# Substitutions in a nanobody designed against a Pseudoxanthomonas glutaredoxin family protein

The target, a glutaredoxin family protein from Pseudoxanthomonas, had the sequence: MSRTFLILVSILAALGAGHHAWKRIKAHLEASMMDAAIVESSRNSVLVYGRDGCGYTRQMLASLQSRNIPVTYVDLDLPHASSAFHERFDGTGLAGPRGYALPVVEVDGEVSMRPTPDVVAYHFQTRD

The starting binder, a nanobody (VHH), had the sequence: QVQLQESGGGLVQAGGSLRLSCAASGNISSISRMGWYRQAPGKERELVASITSIGNTKYADSVKGRFTISRDNAKNTVYLQMNSLKPEDTAVYYCAARRFRSITDPPPSSDDYDYWGQGTQVTVSS

This is the structural model for those sequences.
Amino acid sequence: MSRTFLILVSILAALGAGHHAWKRIKAHLEASMMDAAIVESSRNSVLVYGRDGCGYTRQMLASLQSRNIPVTYVDLDLPHASSAFHERFDGTGLAGPRGYALPVVEVDGEVSMRPTPDVVAYHFQTRD
Amino acid sequence: QVQLQESGGGLVQAGGSLRLSCAASGNISSISRMGWYRQAPGKERELVASITSIGNTKYADSVKGRFTISRDNAKNTVYLQMNSLKPEDTAVYYCAARRFRSITDPPPSSDDYDYWGQGTQVTVSS
């Protein structure tokens, strides 16, 4: 084997390793930024965990918006958001026998599956 | 069951700093909020600071800008960094933890925390 071949193979391996490392770093940064944004957005807002295809989710979002209640929407169709949701709520006793009924709504650390918008608004307006 | 172990209290001069720690053990995945309450002699127990499992914080007006609550998820420990301490901060400080609850219930009062520590004395001398 010539020195030129070994040098070229080493350069290609280094580029491949660098590309792979960069992809891992980028994915980690994106996940961390999403978690930080959820924390920041949830400070004084209602957290709504749901899906765009869920009628109950859309009804909740529309009702809270019409009441000028700040909402942080967590879209569970996104894989990272879904994974973070399950990390947090699995094993807490929230889920029913058939799993989670969307939307899951959180106000000031109080969480429920598919509450009414009136109850959510009440809890938000009386939070403290 | 959840157990709370407080540490870090003591005597400090006005203007000084202390850091309280509260280590949680047991069924900690069920905890939605942890916080610090304090009670001075002859006064009602009051919220000092609380933090949810997702990092939402609340502070009493009397401590805003001076105290910082934080959480180390790897250690299941909540910290209260107390800076610029005043004699008025003298009290027994209690760690408290609250389990996830349903939104369909009435909003909880200060007495709706499920687990309480033994308390740690903080004394700020003039």
């Amino acid at each position: 084997m010539s020195r030129t071949f070994l040098i070229l193979v080493s350069i290609l391996a280094a580029l491949g390793a660098g590309h792979h490392a960069w992809k891992r770093i980028k994915a980690h940064l994106e996940a961390s930024m999403m978690d930080a944004a959820i924390v920041e957005s949830s400070r004084n807002s209602v957290l709504v965990y749901g899906r765009d295809g869920c009628g109950y989710t859309r009804q909740m979002l529309a009702s809270l918006q019409s009441r000028n209640i700040p909402v942080t929407y967590v879209d569970l169709d996104l894989p990272h958001a879904s994974s973070a949701f399950h990390e947090r709520f699995d094993g807490t006793g929230l889920a029913g026998p058939r799993g989670y009924a969307l939307p899951v709504v959180e106000v000031d650390g109080e969480v429920s599956m598919r509450p009414t918008p009136d109850v959510v608004a009440y809890h938000f307006q009386t939070r403290d | 069951q959840v157990q709370l172990q407080e540490s870090g209290g003591g005597l400090v001069q006005a203007g000084g700093s202390l850091r309280l720690s509260c280590a949680a053990s047991g069924n900690i995945s069920s905890i939605s909020r942890m916080g610090w309450y304090r009670q001075a002699p002859g006064k009602e127990r009051e919220l000092v600071a609380s933090i949810t499992s997702i990092g939402n914080t609340k502070y009493a007006d009397s401590v805003k800008g001076r105290f910082t609550i934080s959480r180390d998820n790897a250690k299941n420990t909540v910290y209260l960094q107390m800076n610029s301490l005043k004699p008025e901060d003298t009290a027994v400080y209690y760690c408290a933890a609250r389990r996830f609850r349903s939104i369909t219930d009435p909003p909880p009062s200060s007495d709706d925390y499920d687990y309480w520590g033994q308390g740690t004395q903080v004394t700020v001398s003039s």

The site on the target centred on a strand running from E110 to M113, with the neighbouring V105 to G109. Around it lay a helical stretch from D35 to R43, a helix end and loop from E87 to A95, and a helix carrying V119 and H123. Both chains are numbered sequentially, without an antibody numbering scheme.

All structures and changes in binding described here were computed, and none was measured. Each trial was compared with the reference, meaning the best design up to that point. The first reference was the starting nanobody, which could not be placed on the target with confidence.

## The CDR2 and CDR3 loops

In trial 1, the CDR3 substitution T104D was a step backward from the reference in predicted binding. It replaced a small polar side chain with a negatively charged one. Neither design had a reliable pose, so no contact could account for the difference.

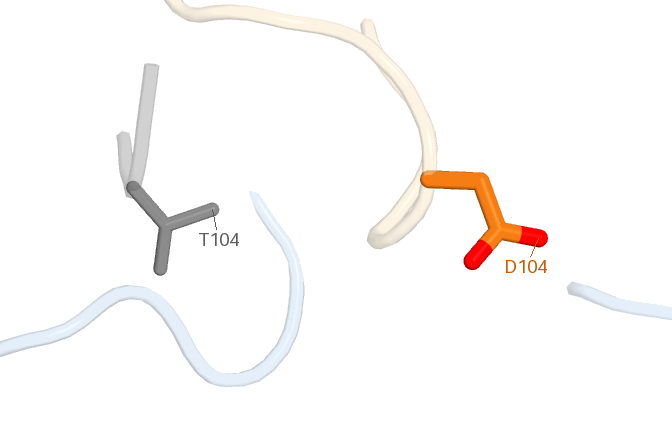
T104D, with the old binder laid onto the new pose and no target residue near enough to draw; close-ups show the old side chain in gray, the new one in orange and target residues in blue. Each close-up shows one of several predicted models, with close polar atoms joined by dashes; the description keeps to bonds found in a majority of the models.

Trial 2 combined S102Y and P107E in CDR3, and the model indicated that binding would probably be compromised. The pair added an aromatic ring and exchanged a rigid proline for a flexible acid. The binder's position remained uncertain, and the two effects could not be separated.

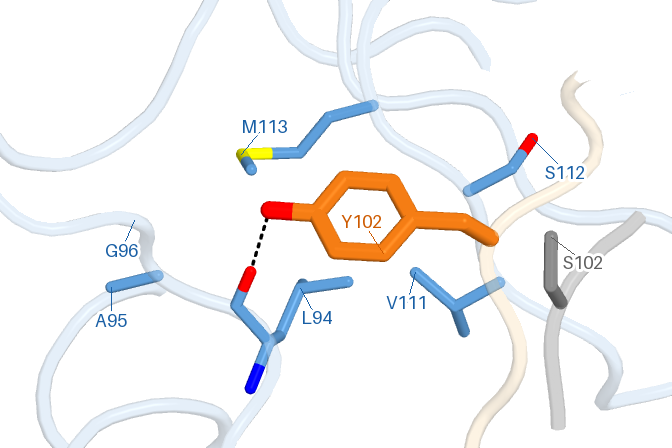
S102Y beside target residues L94, A95, G96 and V111 to M113.

The binder of trial 3, with K58D in CDR2 and D105N in CDR3, was predicted to underperform the reference. One substitution reversed a positive charge and the other neutralised a negative one. Again there was no dependable interface to interpret.

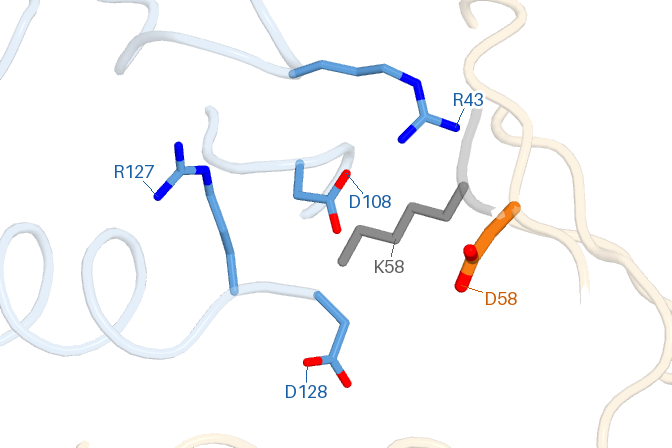
K58D with target residues R43, D108, R127 and D128.

In trial 4, the CDR2 variant G55V was computed to bind more weakly than the reference. Valine restricts a backbone that glycine leaves free to turn, but without a settled pose this explanation remained conjecture.

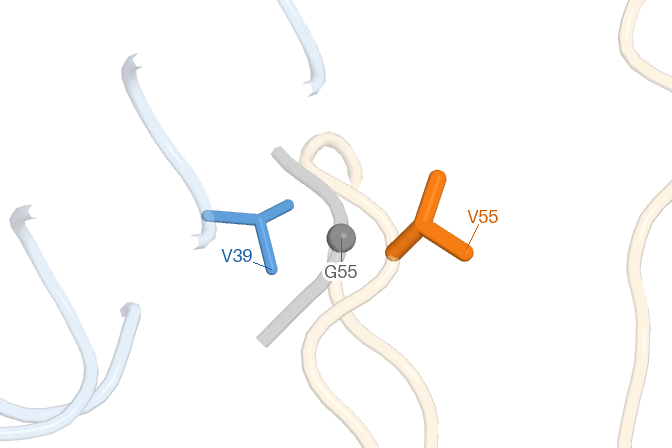
G55V next to the target's V39.

Applied to the reference in trial 5, N56Y in CDR2 and S102Y in CDR3 disfavored predicted binding. The added aromatic rings yielded no convincing placement. Both variants carrying Y102 had thus fared worse, though each had a second substitution, and the starting sequence remained the reference.

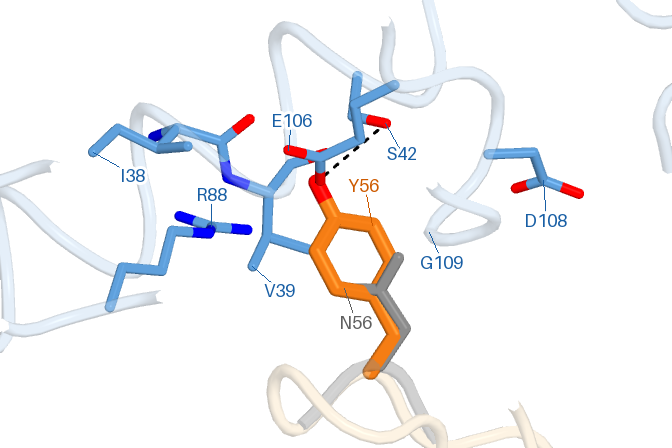
N56Y, with the old binder laid onto the new pose, among target residues including V39, R88, E106 and D108.

## CDR1 and the target loop around D90

In trial 6, S29R in CDR1 together with N56L in CDR2 increased the binder's predicted affinity. A credible pose emerged for the first time. The binder's R29 hydrogen-bonded to the backbone of the target's E87 and D90, while its L56 rested against the target's R43 and D108. Arginine suits the end of a helix, where its long side chain can donate hydrogen bonds to exposed carbonyls. This trial alone could not divide the credit, and both substitutions passed into the new reference.

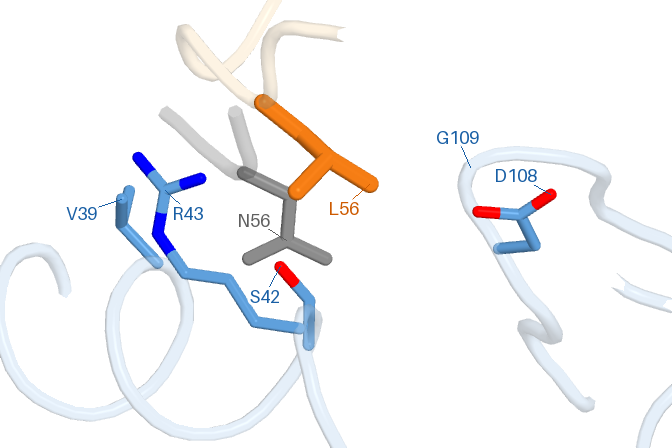
N56L with target residues V39, S42, R43, D108 and G109.

In trial 7, R29T was a large step backward in modelled binding. The hydrogen bonds to the target's E87 and D90 gave way to an uncertain pose, even though the binder retained L56. Because this substitution was made alone, it pointed to R29 as an anchor. Threonine was presumably too short to reach the same backbone, and it also lacked the charge.

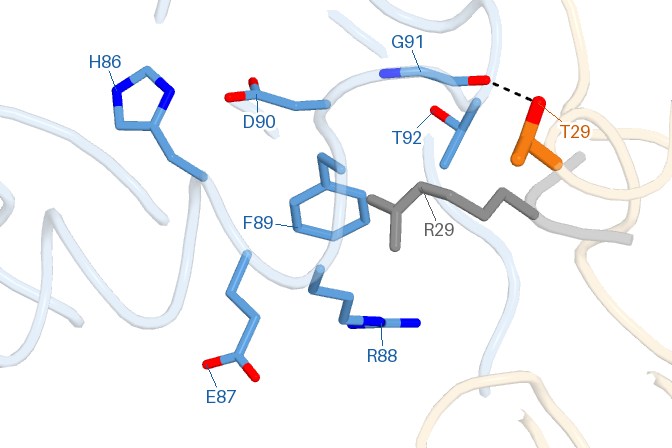
R29T beside the target stretch from H86 to T92.

Trial 8 made the CDR1 substitution N27Q, which would probably leave binding essentially untouched. The binder's N27 had only grazed the target's G91, and the longer glutamine formed no persistent contact. The position appeared peripheral, and N27 was kept.

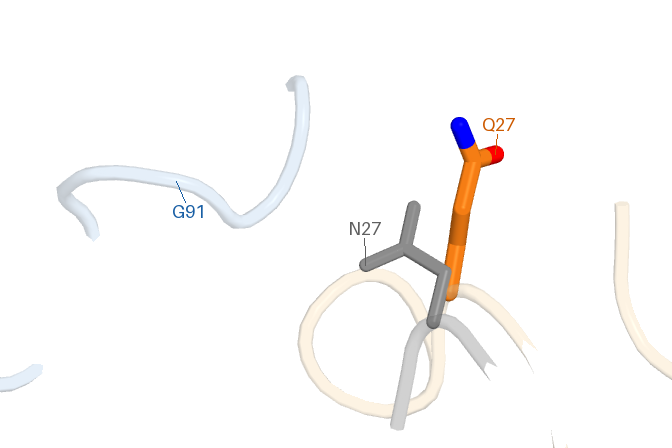
N27Q near the target's G91.

The binder of trial 9, carrying R29N and the CDR3 substitution F100H, was predicted to underperform the reference by a wide margin. In the reference, R29 had held the target's backbone, and F100 had lain against the target's F89, T92 and V111. The variant could no longer be placed reliably. Histidine is more polar than phenylalanine and might suit that largely hydrophobic patch poorly, but losing R29 had already sufficed to unsettle the pose, so the cost of F100H was unknown.

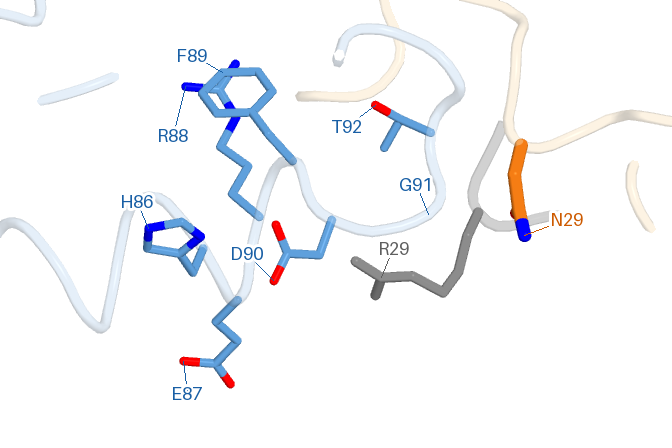
R29N with target residues H86 to T92, including E87 and D90.

## CDR2 and the target helix from D35 to R43

In trial 10, the variant with L56D in CDR2 and D105Y in CDR3 was computed to bind far more tightly than the reference. Where leucine had merely leaned on the target's R43 and D108, the binder's D56 formed a salt bridge with R43 and packed against V39, although it also lay close to the like charge of D108. The binder's Y105, like the aspartate before it, only brushed the target's V119.

Elsewhere, the binder's I54 gained contact with the target's D35 and I38, and R29 added a hydrogen bond to the backbone of the target's R88. The binder's R33 lost its hydrogen bond to the target's D108 backbone. The new salt bridge was a plausible source of the gain, but removing the acid at binder position 105, near an acidic part of the target, might also have helped. Both substitutions were carried forward.

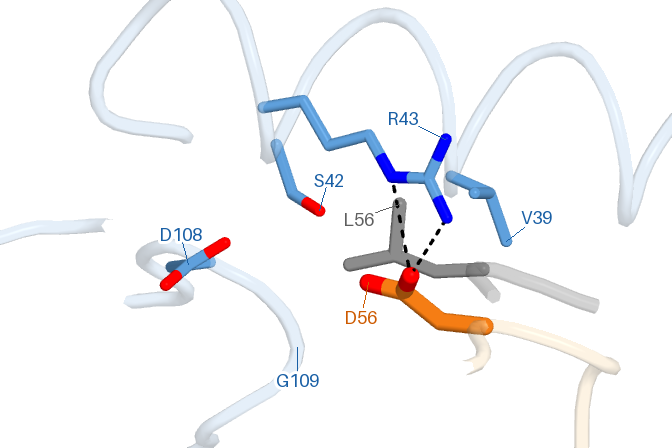
L56D among target residues V39, S42, R43, D108 and G109.

Applied to this reference in trial 11, I54P was roughly neutral for predicted binding. The binder's I54 had packed against the target's D35, I38, V39 and R88, and proline kept all of these except R88. Meanwhile the binder's R33 regained its bond to the target's D108 backbone, and D56 packed against the target's R43. A compact nonpolar residue apparently sufficed on this helix face. The reference kept I54.

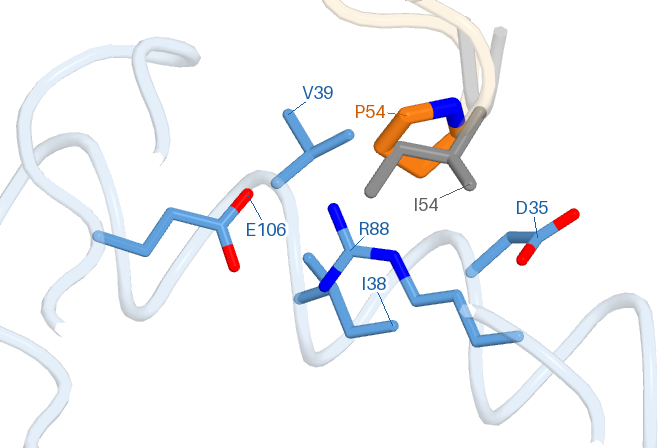
I54P with target residues D35, I38, V39, R88 and E106.

In trial 12, the paired CDR2 substitutions I54R and G55S decreased predicted affinity. The binder's R54 still lay against the target's I38, V39 and R88, and it added a hydrogen bond to S42 and a salt bridge with E106. However, it left D35 and brought its positive charge close to R88. The binder's G55 had lightly touched the target's V39, whereas serine made no lasting contact.

The neighbouring binder residues shifted too: D56 moved away from the target's V39 and D108, and T57 lost a backbone hydrogen bond to the target's R43. New contacts from the binder's R33, I103 and T104 to the target's D108, E110 and H123, respectively, did not compensate. Charge repulsion or a disturbed CDR2 turn could have been responsible, and neither substitution was retained.

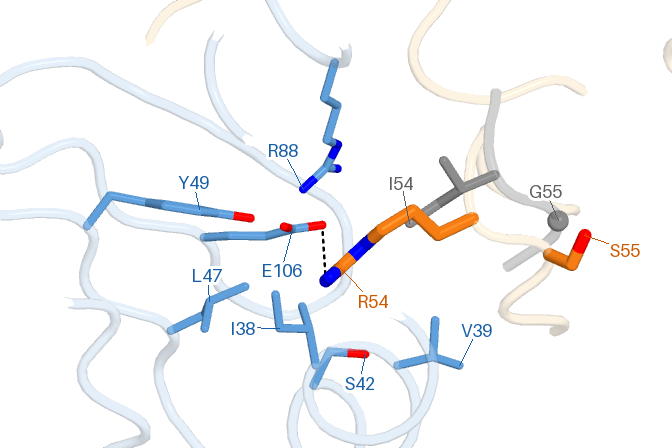
I54R and G55S, with target residues including I38, V39, S42, R88 and E106.

## CDR1, CDR3 and the target strand from E110 to M113

In trial 13, S30A in CDR1 with R98K in CDR3 was neither a gain nor a loss in predicted binding. Alanine, like serine, made only glancing contact with the target's T92, and lysine preserved the salt bridge that arginine had formed with the target's E110. Either basic side chain therefore seemed adequate at binder position 98. The reference was unchanged.

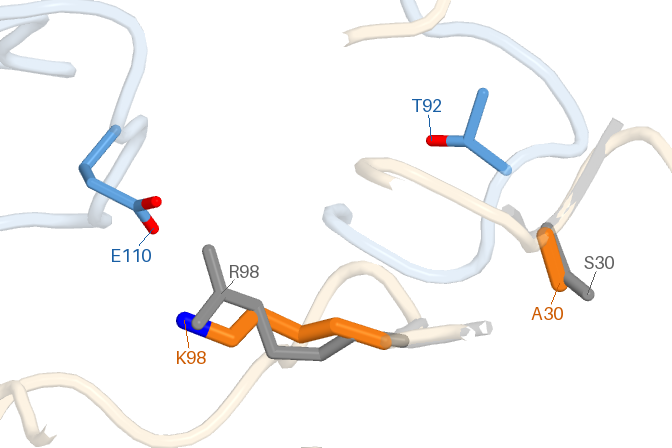
R98K and S30A with the target's E110 and T92.

Trial 14 introduced T104G in CDR3, and the model indicated that binding would probably be improved. The binder's T104 had only skimmed the target's V111, S112 and V119, whereas glycine made a backbone hydrogen bond to S112. The adjacent Y105 now packed against the target's V111, S112 and H123. Removing the branched side chain likely let the loop settle onto the strand, a reading also compatible with the poorer result for aspartate in trial 1. This variant became the reference.

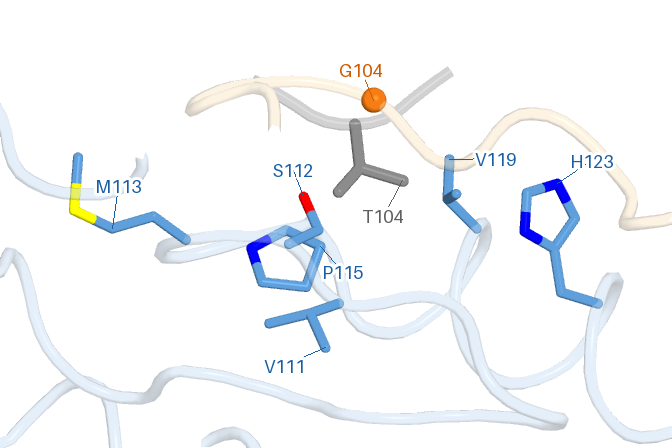
T104G with target residues V111 to M113, P115, V119 and H123.

The binder of trial 15, with R33I in CDR1 and S102D in CDR3, was predicted to fall far short of the reference. The binder's R33 had formed a salt bridge with the target's E110, while S102 had hydrogen-bonded to the target's L94 backbone and paired main chain to main chain with M113. The variant had no trustworthy pose. Isoleucine cannot form a salt bridge, and aspartate cannot ordinarily donate a hydrogen bond as serine does, so either substitution might have caused the loss.

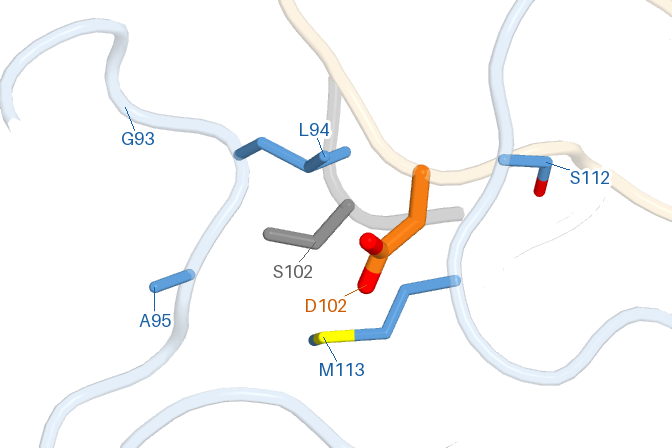
S102D, with the variant laid onto the earlier design's pose, beside target residues G93 to A95, S112 and M113.

## The interface as a whole

The best design overall came from trial 14 and differed from the start by S29R, N56D, T104G and D105Y. It had a confidently modelled interface and far better predicted binding than the starting nanobody.

Its sequence was: QVQLQESGGGLVQAGGSLRLSCAASGNIRSISRMGWYRQAPGKERELVASITSIGDTKYADSVKGRFTISRDNAKNTVYLQMNSLKPEDTAVYYCAARRFRSIGYPPPSSDDYDYWGQGTQVTVSS

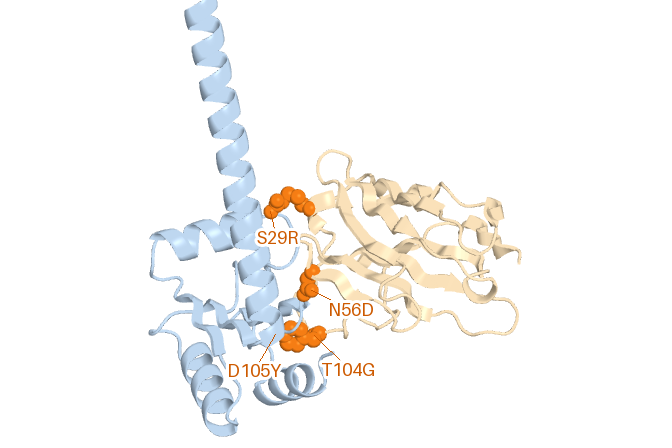
The final complex, with the target in pale blue, the binder in pale orange and the side chains that differ from the start as orange spheres.

The predictions favored a long, basic hydrogen-bond donor at binder position 29, facing the backbone of the target's E87, R88 and D90. They also favored glycine at binder position 104, against the target's S112. Single substitutions supported both preferences. Beside the glycine, the aromatic Y105 packed against the target's E110 to S112, P115 and H123, and hydrogen-bonded to the backbone of the target's V105.

The other preferences rested mainly on contacts and paired substitutions. The best design matched the target's charges, with D56 opposite the target's R43, K58 opposite its D108, and R33 and R98 opposite its E110, where lysine also served at 98. It placed nonpolar side chains on the hydrophobic patches: isoleucine at 54, where proline was also tolerated, on the target's I38 and V39, and F100 on the target's F89, T92 and L94. A small donor, S102, met the target's L94 backbone.

The clearest change to avoid was shortening R29. With less certainty, the predictions also argued against removing the charge of R33, placing bulky or acidic residues at 102 or an acid at 104, replacing G55, and setting a positive charge at 54 beside the target's R88.